Substitutions in an antibody Fv designed against zebrafish LYR motif-containing protein 9

The target was LYR motif-containing protein 9 from Danio rerio: MSPVAGAKFVRTPLQLYRYLLRCCRLLPSEAMQKHYQHAIRQSYNSHVDEDDPQRIQMIIQRAISDADWILNKYTKKK

The starting Fv, numbered sequentially along each chain, was: VH: QVQLVQSGAEVKKPGASVKVSCKASGYTFANYFMHWVRQAPGQGLEWMGYIDLLDDDTKYNEKFKGKATMTSDTSASTAYMELSSLRSDDTAVYYCARAAMLSPGLLDYWGQGTTVTVSS VL: DIVMTQSPSTLSASVGDRVTITCKASQSVSNRLAWYQQKPGKAPKLLISDYNILQSGVPSRFSGSGSGTEFTLTISSLQPDDFATYFCQQDYSLPFTFGQGTKLEIK

Backbone model:
């Protein structure tokens, strides 16, 4: 389950961007946070021209799933 | 420019071991997953596992547990994969590949490959 | 393990042809499917992520489609540089797995 509240309300690319930046603040070091902030910006810019609503929702769902996986790995480490 | 440069080809006898290196440049080494993929002669690609270079956590394809050991030297920006108790069916090209930062299984940059030949 | 099955195993075509390569997953991969191009003696190169997102520098004649368990790679007008082996890969669940490859040869 997502460790950051509000995942189910993410419906737009801008909401995804803001959500991922909130996820990023839970990462254990400032260096890691900076690197993921950069990756999040790059990913947002690479999808900026996507206009198919179904495809946008697939990208959002994938990004939330990846963020959950990454965040759980680094905050739980078991 | 991201580069992954692997060590040179190896010829080994059965029962020996080999350690393949993968030196990274052009990015922050420790913040990415490093994967290893093998390709036997005339065959497809086979995922061997990854090492998370941030914390040295490893995940192996069950097929290669006990055969492969993945390690790193962060100060040298180098990942390693050691193959033990080599057999002739370990003859293959072994690739290191970096995962995309937001997608741990998406391999966006690859090394040139290291050919390991096991023959008696 | 999710088995990725490509068809055809070998495809012969001429420059200018439209070609398609199919990749089937043994269970849903939630569109987490990538396509790689490999030329003889070279490492694979990532072409497409997320089943239909072209990577930077990949010509627009390449496209991907599909969903769930069945995906296609299409080259709309084959060029000499496109003769290579193509692999699909799922990154939905561990172990990550590749298709067996499709060799695209000059006719």
């Amino acid at each position: 389950m997502s460790p950051v509240a509000g995942a189910k309300f993410v419906r737009t690319p801008l909401q995804l961007y803001r959500y991922l930046l909130r996820c990023c603040r839970l990462l254990p070091s400032e260096a890691m946070q900076k690197h993921y902030q950069h990756a999040i910006r790059q990913s947002y810019n690479s999808h900026v021209d996507e206009d198919d609503p179904q495809r946008i929702q697939m990208i959002i769902q994938r990004a939330i799933s990846d963020a959950d996986w990454i965040l759980n790995k680094y905050t739980k480490k078991k | 420019q991201v580069q992954l440069v692997q060590s040179g080809a190896e010829v080994k006898k059965p029962g020996a071991s080999v350690k393949v290196s993968c030196k990274a440049s052009g990015y922050t080494f420790a913040n990415y997953f490093m994967h290893w993929v093998r390709q036997a002669p005339g065959q497809g690609l086979e995922w061997m596992g990854y090492i998370d270079l941030l914390d040295d956590d490893t995940k192996y394809n069950e097929k290669f547990k006990g055969k492969a050991t993945m390690t790193s030297d962060t100060s040298a920006s180098t990942a390693y994969m050691e193959l033990s108790s080599l057999r002739s069916d370990d003859t293959a090209v072994y690739y290191c590949a970096r995962a995309a930062m937001l997608s741990p299984g998406l391999l966006d940059y690859w090394g040139q490959g290291t050919t390991v030949t096991v023959s008696s | 393990d999710i088995v990725m099955t490509q068809s055809p195993s070998t495809l012969s075509a001429s420059v200018g042809d439209r070609v398609t390569i199919t990749c089937k997953a043994s269970q849903s991969v939630s569109n987490r499917l990538a396509w790689y191009q490999q030329k003889p003696g070279k490492a694979p190169k990532l072409l497409i992520s997320d089943y239909n997102i072209l990577q930077s520098g990949v010509p627009s004649r390449f496209s991907g489609s599909g969903s769930g368990t069945e995906f296609t790679l299409t080259i709309s007008s084959l060029q000499p540089d496109d003769f290579a082996t193509y692999f699909c890969q799922q990154d939905y669940s561990l172990p990550f797995t590749f298709g067996q490859g499709t060799k695209l040869e000059i006719k």

All structures and binding outcomes were computed predictions, and none was tested experimentally.

In trial 1, the predicted effect of heavy-chain S103D + light-chain N52Q + I53Q on binding was negative. Heavy-chain S103 had hydrogen-bonded to target D66, and light-chain N52 to target R55, but the variant could not be placed reliably. Repulsion between the new aspartate and target D66 was a plausible cause, although it was not isolated.

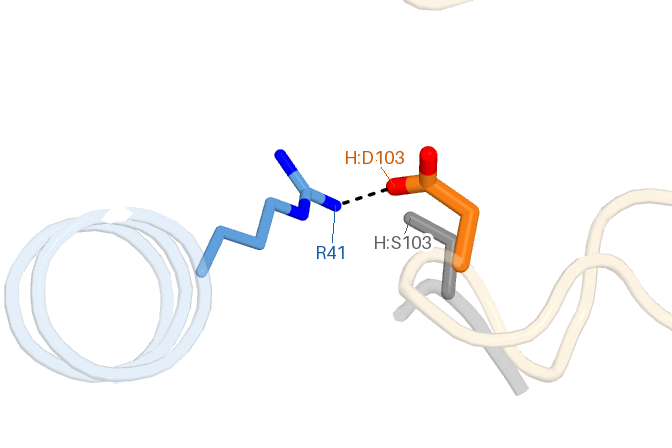
Heavy-chain S103D with target R41, the old binder overlaid on the new pose (old side chain gray, new one orange, target blue). Only one of the repeated predictions is pictured each time, with dashes for its possible hydrogen bonds; some don't hold up in repeat predictions, and the text doesn't count them.

In trial 2, with heavy-chain N31Y + M101L + L102F, affinity was expected to stay put. Heavy-chain Y31 reached target A31 and M32, and heavy-chain F102 reached target C24, A67 and I70. Heavy-chain L101 lost the methionine's contacts with target H35 and A39, so gains and losses may have cancelled.

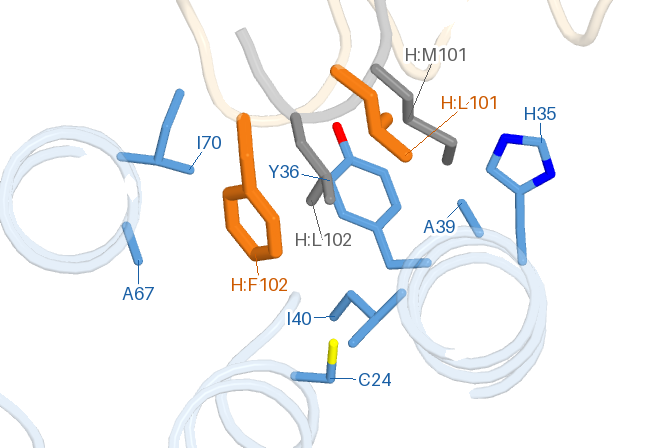
Heavy-chain M101L + L102F with target C24, H35, Y36, A39, I40, A67 and I70.

The heavy-chain D52E + L102I + light-chain N31L variant of trial 3 was predicted to bind less strongly. Heavy-chain D52 had bonded to target K73 and Y74, and heavy-chain L102 had rested against target Y36, A39 and I40. A longer acid or a β-branched side chain may have fitted poorly, but no dependable model emerged to show this.

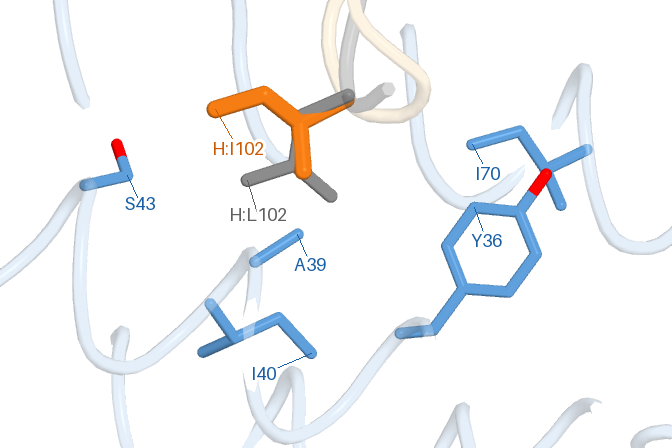
Heavy-chain L102I with target Y36, A39, I40, S43 and I70.

In trial 4, the heavy-chain S103L + P104E + light-chain N52Q variant showed poorer computed binding. Its orientation was uncertain. Leucine could not reproduce the serine's hydrogen bond to target D66, and glutamate put a charge where proline had met the hydrophobic target residues W69 and I70.

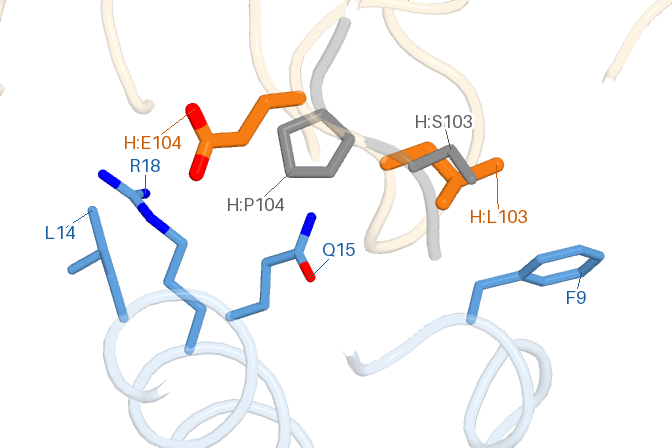
Heavy-chain S103L + P104E with target F9, L14, Q15 and R18, the old binder overlaid on the new pose.

Trial 5 evaluated heavy-chain M101P + S103T + light-chain I53L, giving a looser predicted binder than the running best. No clear binding mode was found. Heavy-chain M101 had lain against target H35, Y36 and A39, and proline there may have distorted CDR-H3.

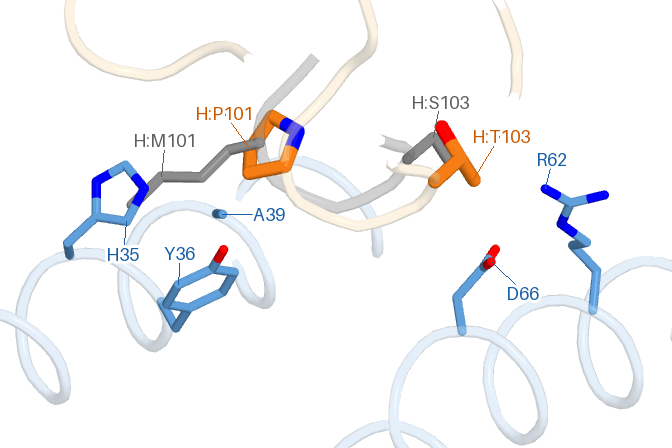
Heavy-chain M101P + S103T with target H35, Y36, A39, R62 and D66.

In trial 6, the modelled effect of light-chain I53H on binding was neutral. Isoleucine had only grazed target H47, R55 and I59, whereas histidine packed against them and hydrogen-bonded to target R55. The contacts did not explain the absence of a gain.

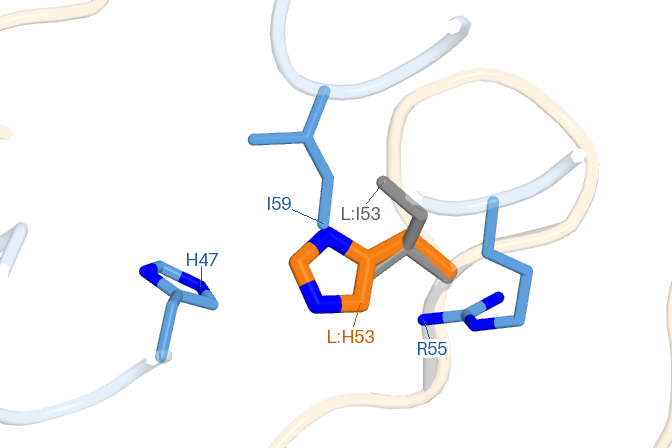
Light-chain I53H with target H47, R55 and I59, the old binder overlaid on the new pose.

With light-chain N31K + I53L + D91H in trial 7, affinity was expected to decrease. The complex could not be modelled with confidence. The substitutions removed an acid that had paired with target R62 and added a lysine, probably a poor match for this arginine-bearing target helix.

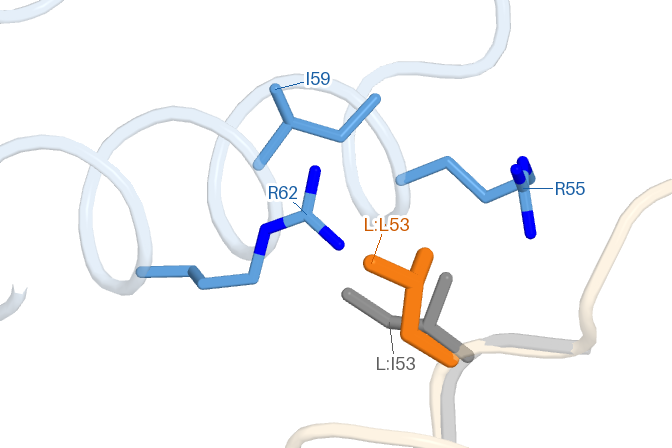
Light-chain I53L with target R55, I59 and R62, the old binder overlaid on the new pose.

The heavy-chain S103W variant of trial 8 was predicted to bind less strongly. Like the variants carrying aspartate, leucine or threonine there, it had no reliable placement. This single substitution suggested that the site beside target D66 suited a very small hydrogen-bond donor.

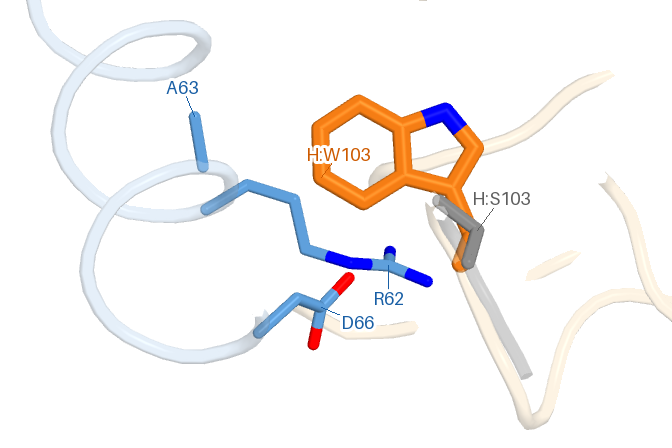
Heavy-chain S103W with target R62, A63 and D66.

In trial 9, the light-chain R32N variant showed essentially unchanged computed binding. Asparagine still touched target R62 but lost the arginine's hydrogen bond to target S65 and salt bridge with target D66. Relief of repulsion from target R62 may have compensated.

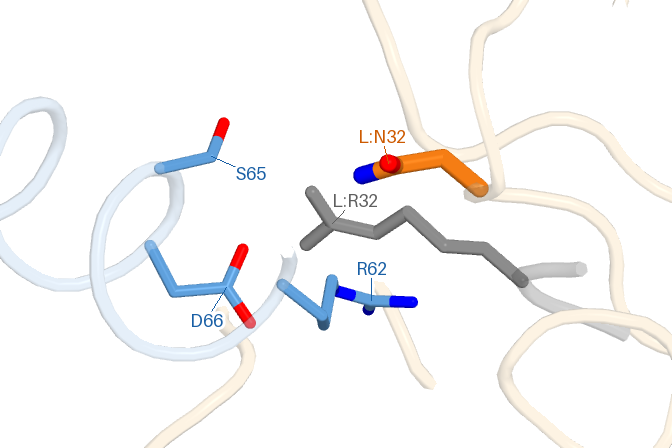
Light-chain R32N with target R62, S65 and D66.

Trial 10 evaluated heavy-chain F33Q, giving a looser predicted binder than the running best. The ring had packed against target W69 and K73, and the variant's position was poorly defined. Losing that packing with nothing to replace it was the likely cause.

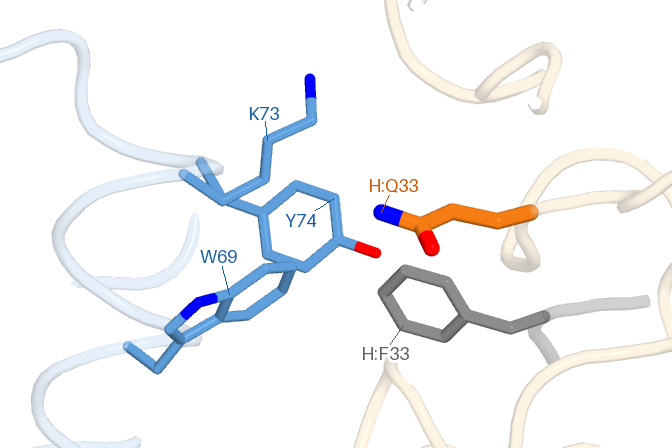
Heavy-chain F33Q with target W69, K73 and Y74.

In trial 11, the predicted effect of light-chain N52F on binding was slightly positive. A hydrogen bond to target R55 gave way to packing against target R55 and M58, whose long side chains presumably offered the ring nonpolar surface. This variant replaced the starting design as the running best.

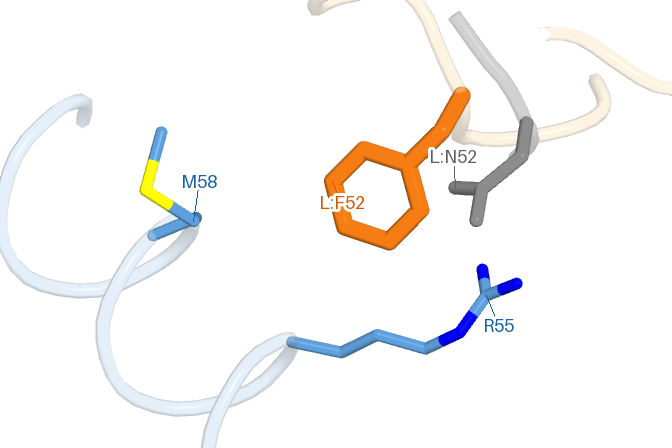
Light-chain N52F with target R55 and M58.

With heavy-chain M101P + light-chain F52N + L94A in trial 12, affinity was expected to fall. No trustworthy complex emerged. Light-chain L94 had made no steady target contact, so suspicion fell on the loss of the new ring and on the proline shared with trial 5.

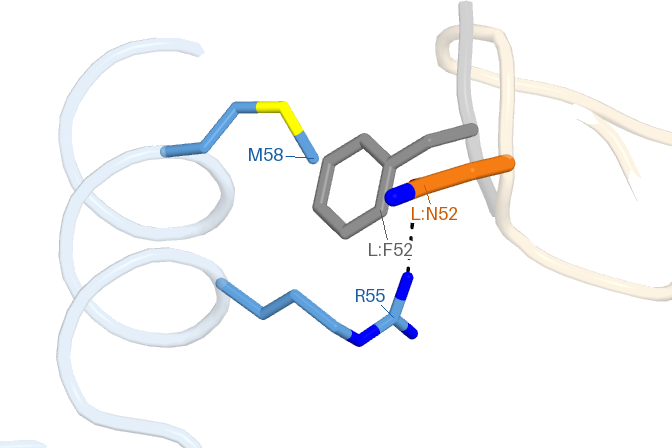
Light-chain F52N with target R55 and M58.

The heavy-chain N31F + L54V + light-chain F52S variant of trial 13 was predicted to bind about as strongly as the running best. Heavy-chain F31 covered target A31, M32 and H35, and heavy-chain V54 met target M32 and Y74, but light-chain S52 only brushed target R55 and M58. These changes may have offset one another, and none was kept.

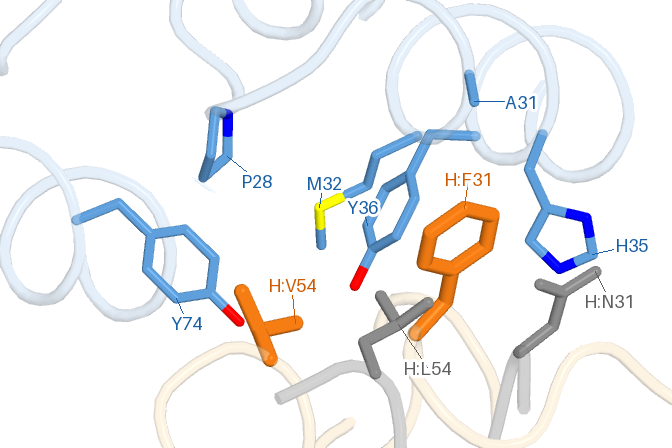
Heavy-chain N31F + L54V with target P28, A31, M32, H35, Y36 and Y74.

In trial 14, the heavy-chain N31F + F33D + G105R variant showed better computed binding and became the running best. Heavy-chain F31 traded a hydrogen bond to target H35 for wider packing over target A31, M32 and H35. Heavy-chain D33 formed a salt bridge with target K73, while heavy-chain D55 and D57 lost theirs to that lysine. Where glycine had made no steady contact, heavy-chain R105 hydrogen-bonded to target S65, paired with target D66 and lay against target W69, perhaps standing in for heavy-chain F33. No substitution could be credited alone.

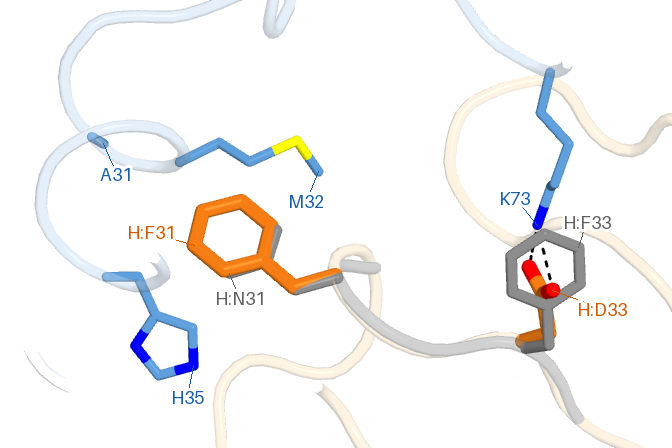
Heavy-chain N31F + F33D with target A31, M32, H35 and K73, the old binder overlaid on the new pose.

Trial 15 evaluated heavy-chain D33Q + light-chain R32Q + Y51I, giving a tighter predicted binder that became the running best. The substitutions removed, respectively, salt bridges with target K73 and D66 and packing against target M58, while heavy-chain D52 regained its hydrogen bond to target Y74. The contacts did not readily explain the gain, although removing an arginine may have eased positive-charge crowding around target R62. Heavy-chain Q33, unfavorable in trial 10, was perhaps tolerated because heavy-chain R105 now covered target W69.

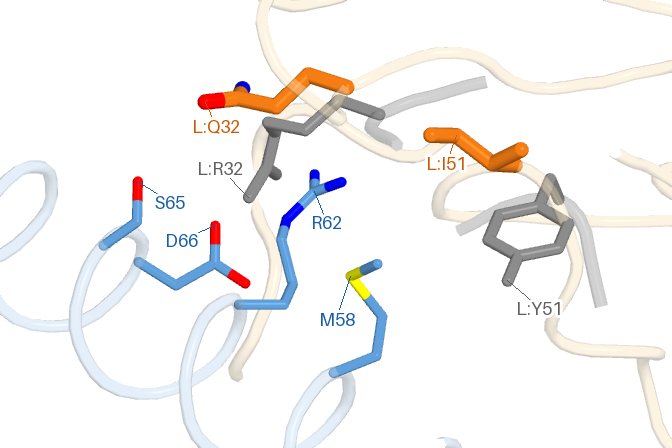
Light-chain R32Q + Y51I with target M58, R62, S65 and D66.

In trial 16, the modelled effect of heavy-chain F31D + light-chain F52T + I53L on binding was negative. Heavy-chain D31 lost contact with target A31, and light-chain T52 kept a backbone hydrogen bond to target R55 but no longer packed against target Q54, R55 and M58. Exchanging both rings for small polar groups probably cost nonpolar contact.

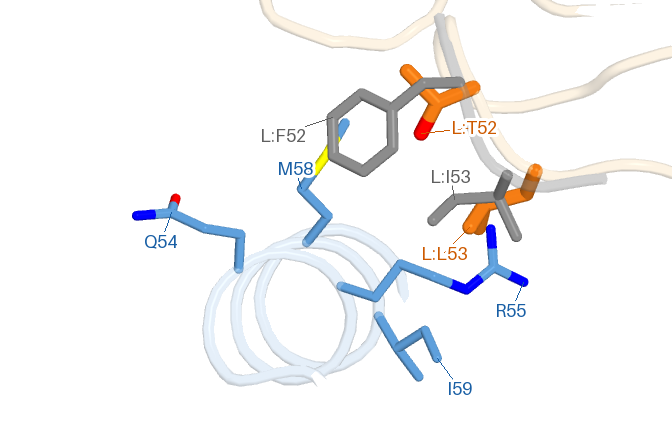
Light-chain F52T + I53L with target Q54, R55, M58 and I59.

With heavy-chain M101A + light-chain F52L + I53L in trial 17, affinity was expected to hold steady. Light-chain L52 retained packing against target M58, and light-chain L53 exchanged target M58 for I59. Heavy-chain A101 gave up most of the methionine's contacts, suggesting that they were dispensable and that the earlier prolines had acted through the backbone.

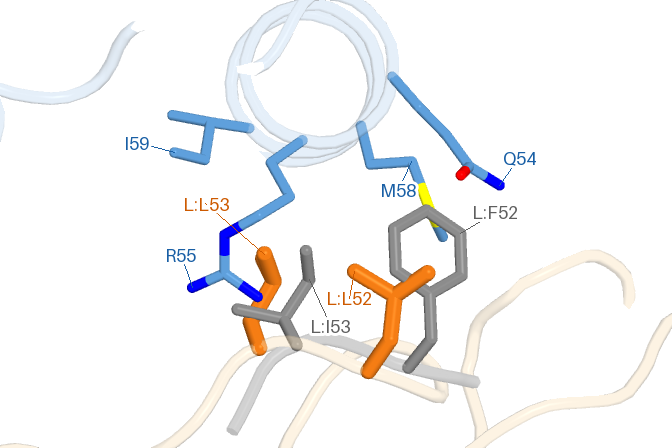
Light-chain F52L + I53L with target Q54, R55, M58 and I59.

The overall best came from trial 15 and carried heavy-chain N31F + F33Q + G105R and light-chain R32Q + Y51I + N52F. It was predicted to bind far better than the starting design, with moderate confidence in its interface. Its sequence was: VH: QVQLVQSGAEVKKPGASVKVSCKASGYTFAFYQMHWVRQAPGQGLEWMGYIDLLDDDTKYNEKFKGKATMTSDTSASTAYMELSSLRSDDTAVYYCARAAMLSPRLLDYWGQGTTVTVSS VL: DIVMTQSPSTLSASVGDRVTITCKASQSVSNQLAWYQQKPGKAPKLLISDIFILQSGVPSRFSGSGSGTEFTLTISSLQPDDFATYFCQQDYSLPFTFGQGTKLEIK

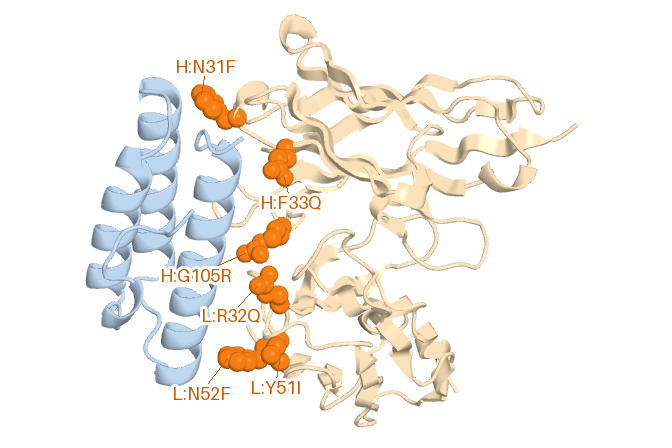
The whole final complex, with the target pale blue, the binder pale orange and side chains differing from the start as orange spheres.

Overall, the predictions favored a heavy-chain CDR-H3 with a hydrophobic residue at 102 against target Y36 and I40, serine at 103 bonded to target D66, proline at 104 against target W69 and I70, and arginine at 105 reaching target S65, D66 and W69. Acids met the target's basic residues, with heavy-chain D52, D55 and D57 around target K73 and light-chain D50 and D91 at target R62. On the flanks, the predictions favored an aromatic ring at heavy-chain 31 over target A31 and H35, and phenylalanine or possibly leucine at light-chain 52 against target M58. They disfavored replacing heavy-chain S103, placing proline at heavy-chain 101, altering heavy-chain D52 or light-chain D91, and removing heavy-chain F33 without another partner for target W69. Only the preferences at heavy-chain 33 and 103 and light-chain 52 had support from single substitutions; the rest were inferred from combined trials and modelled contacts.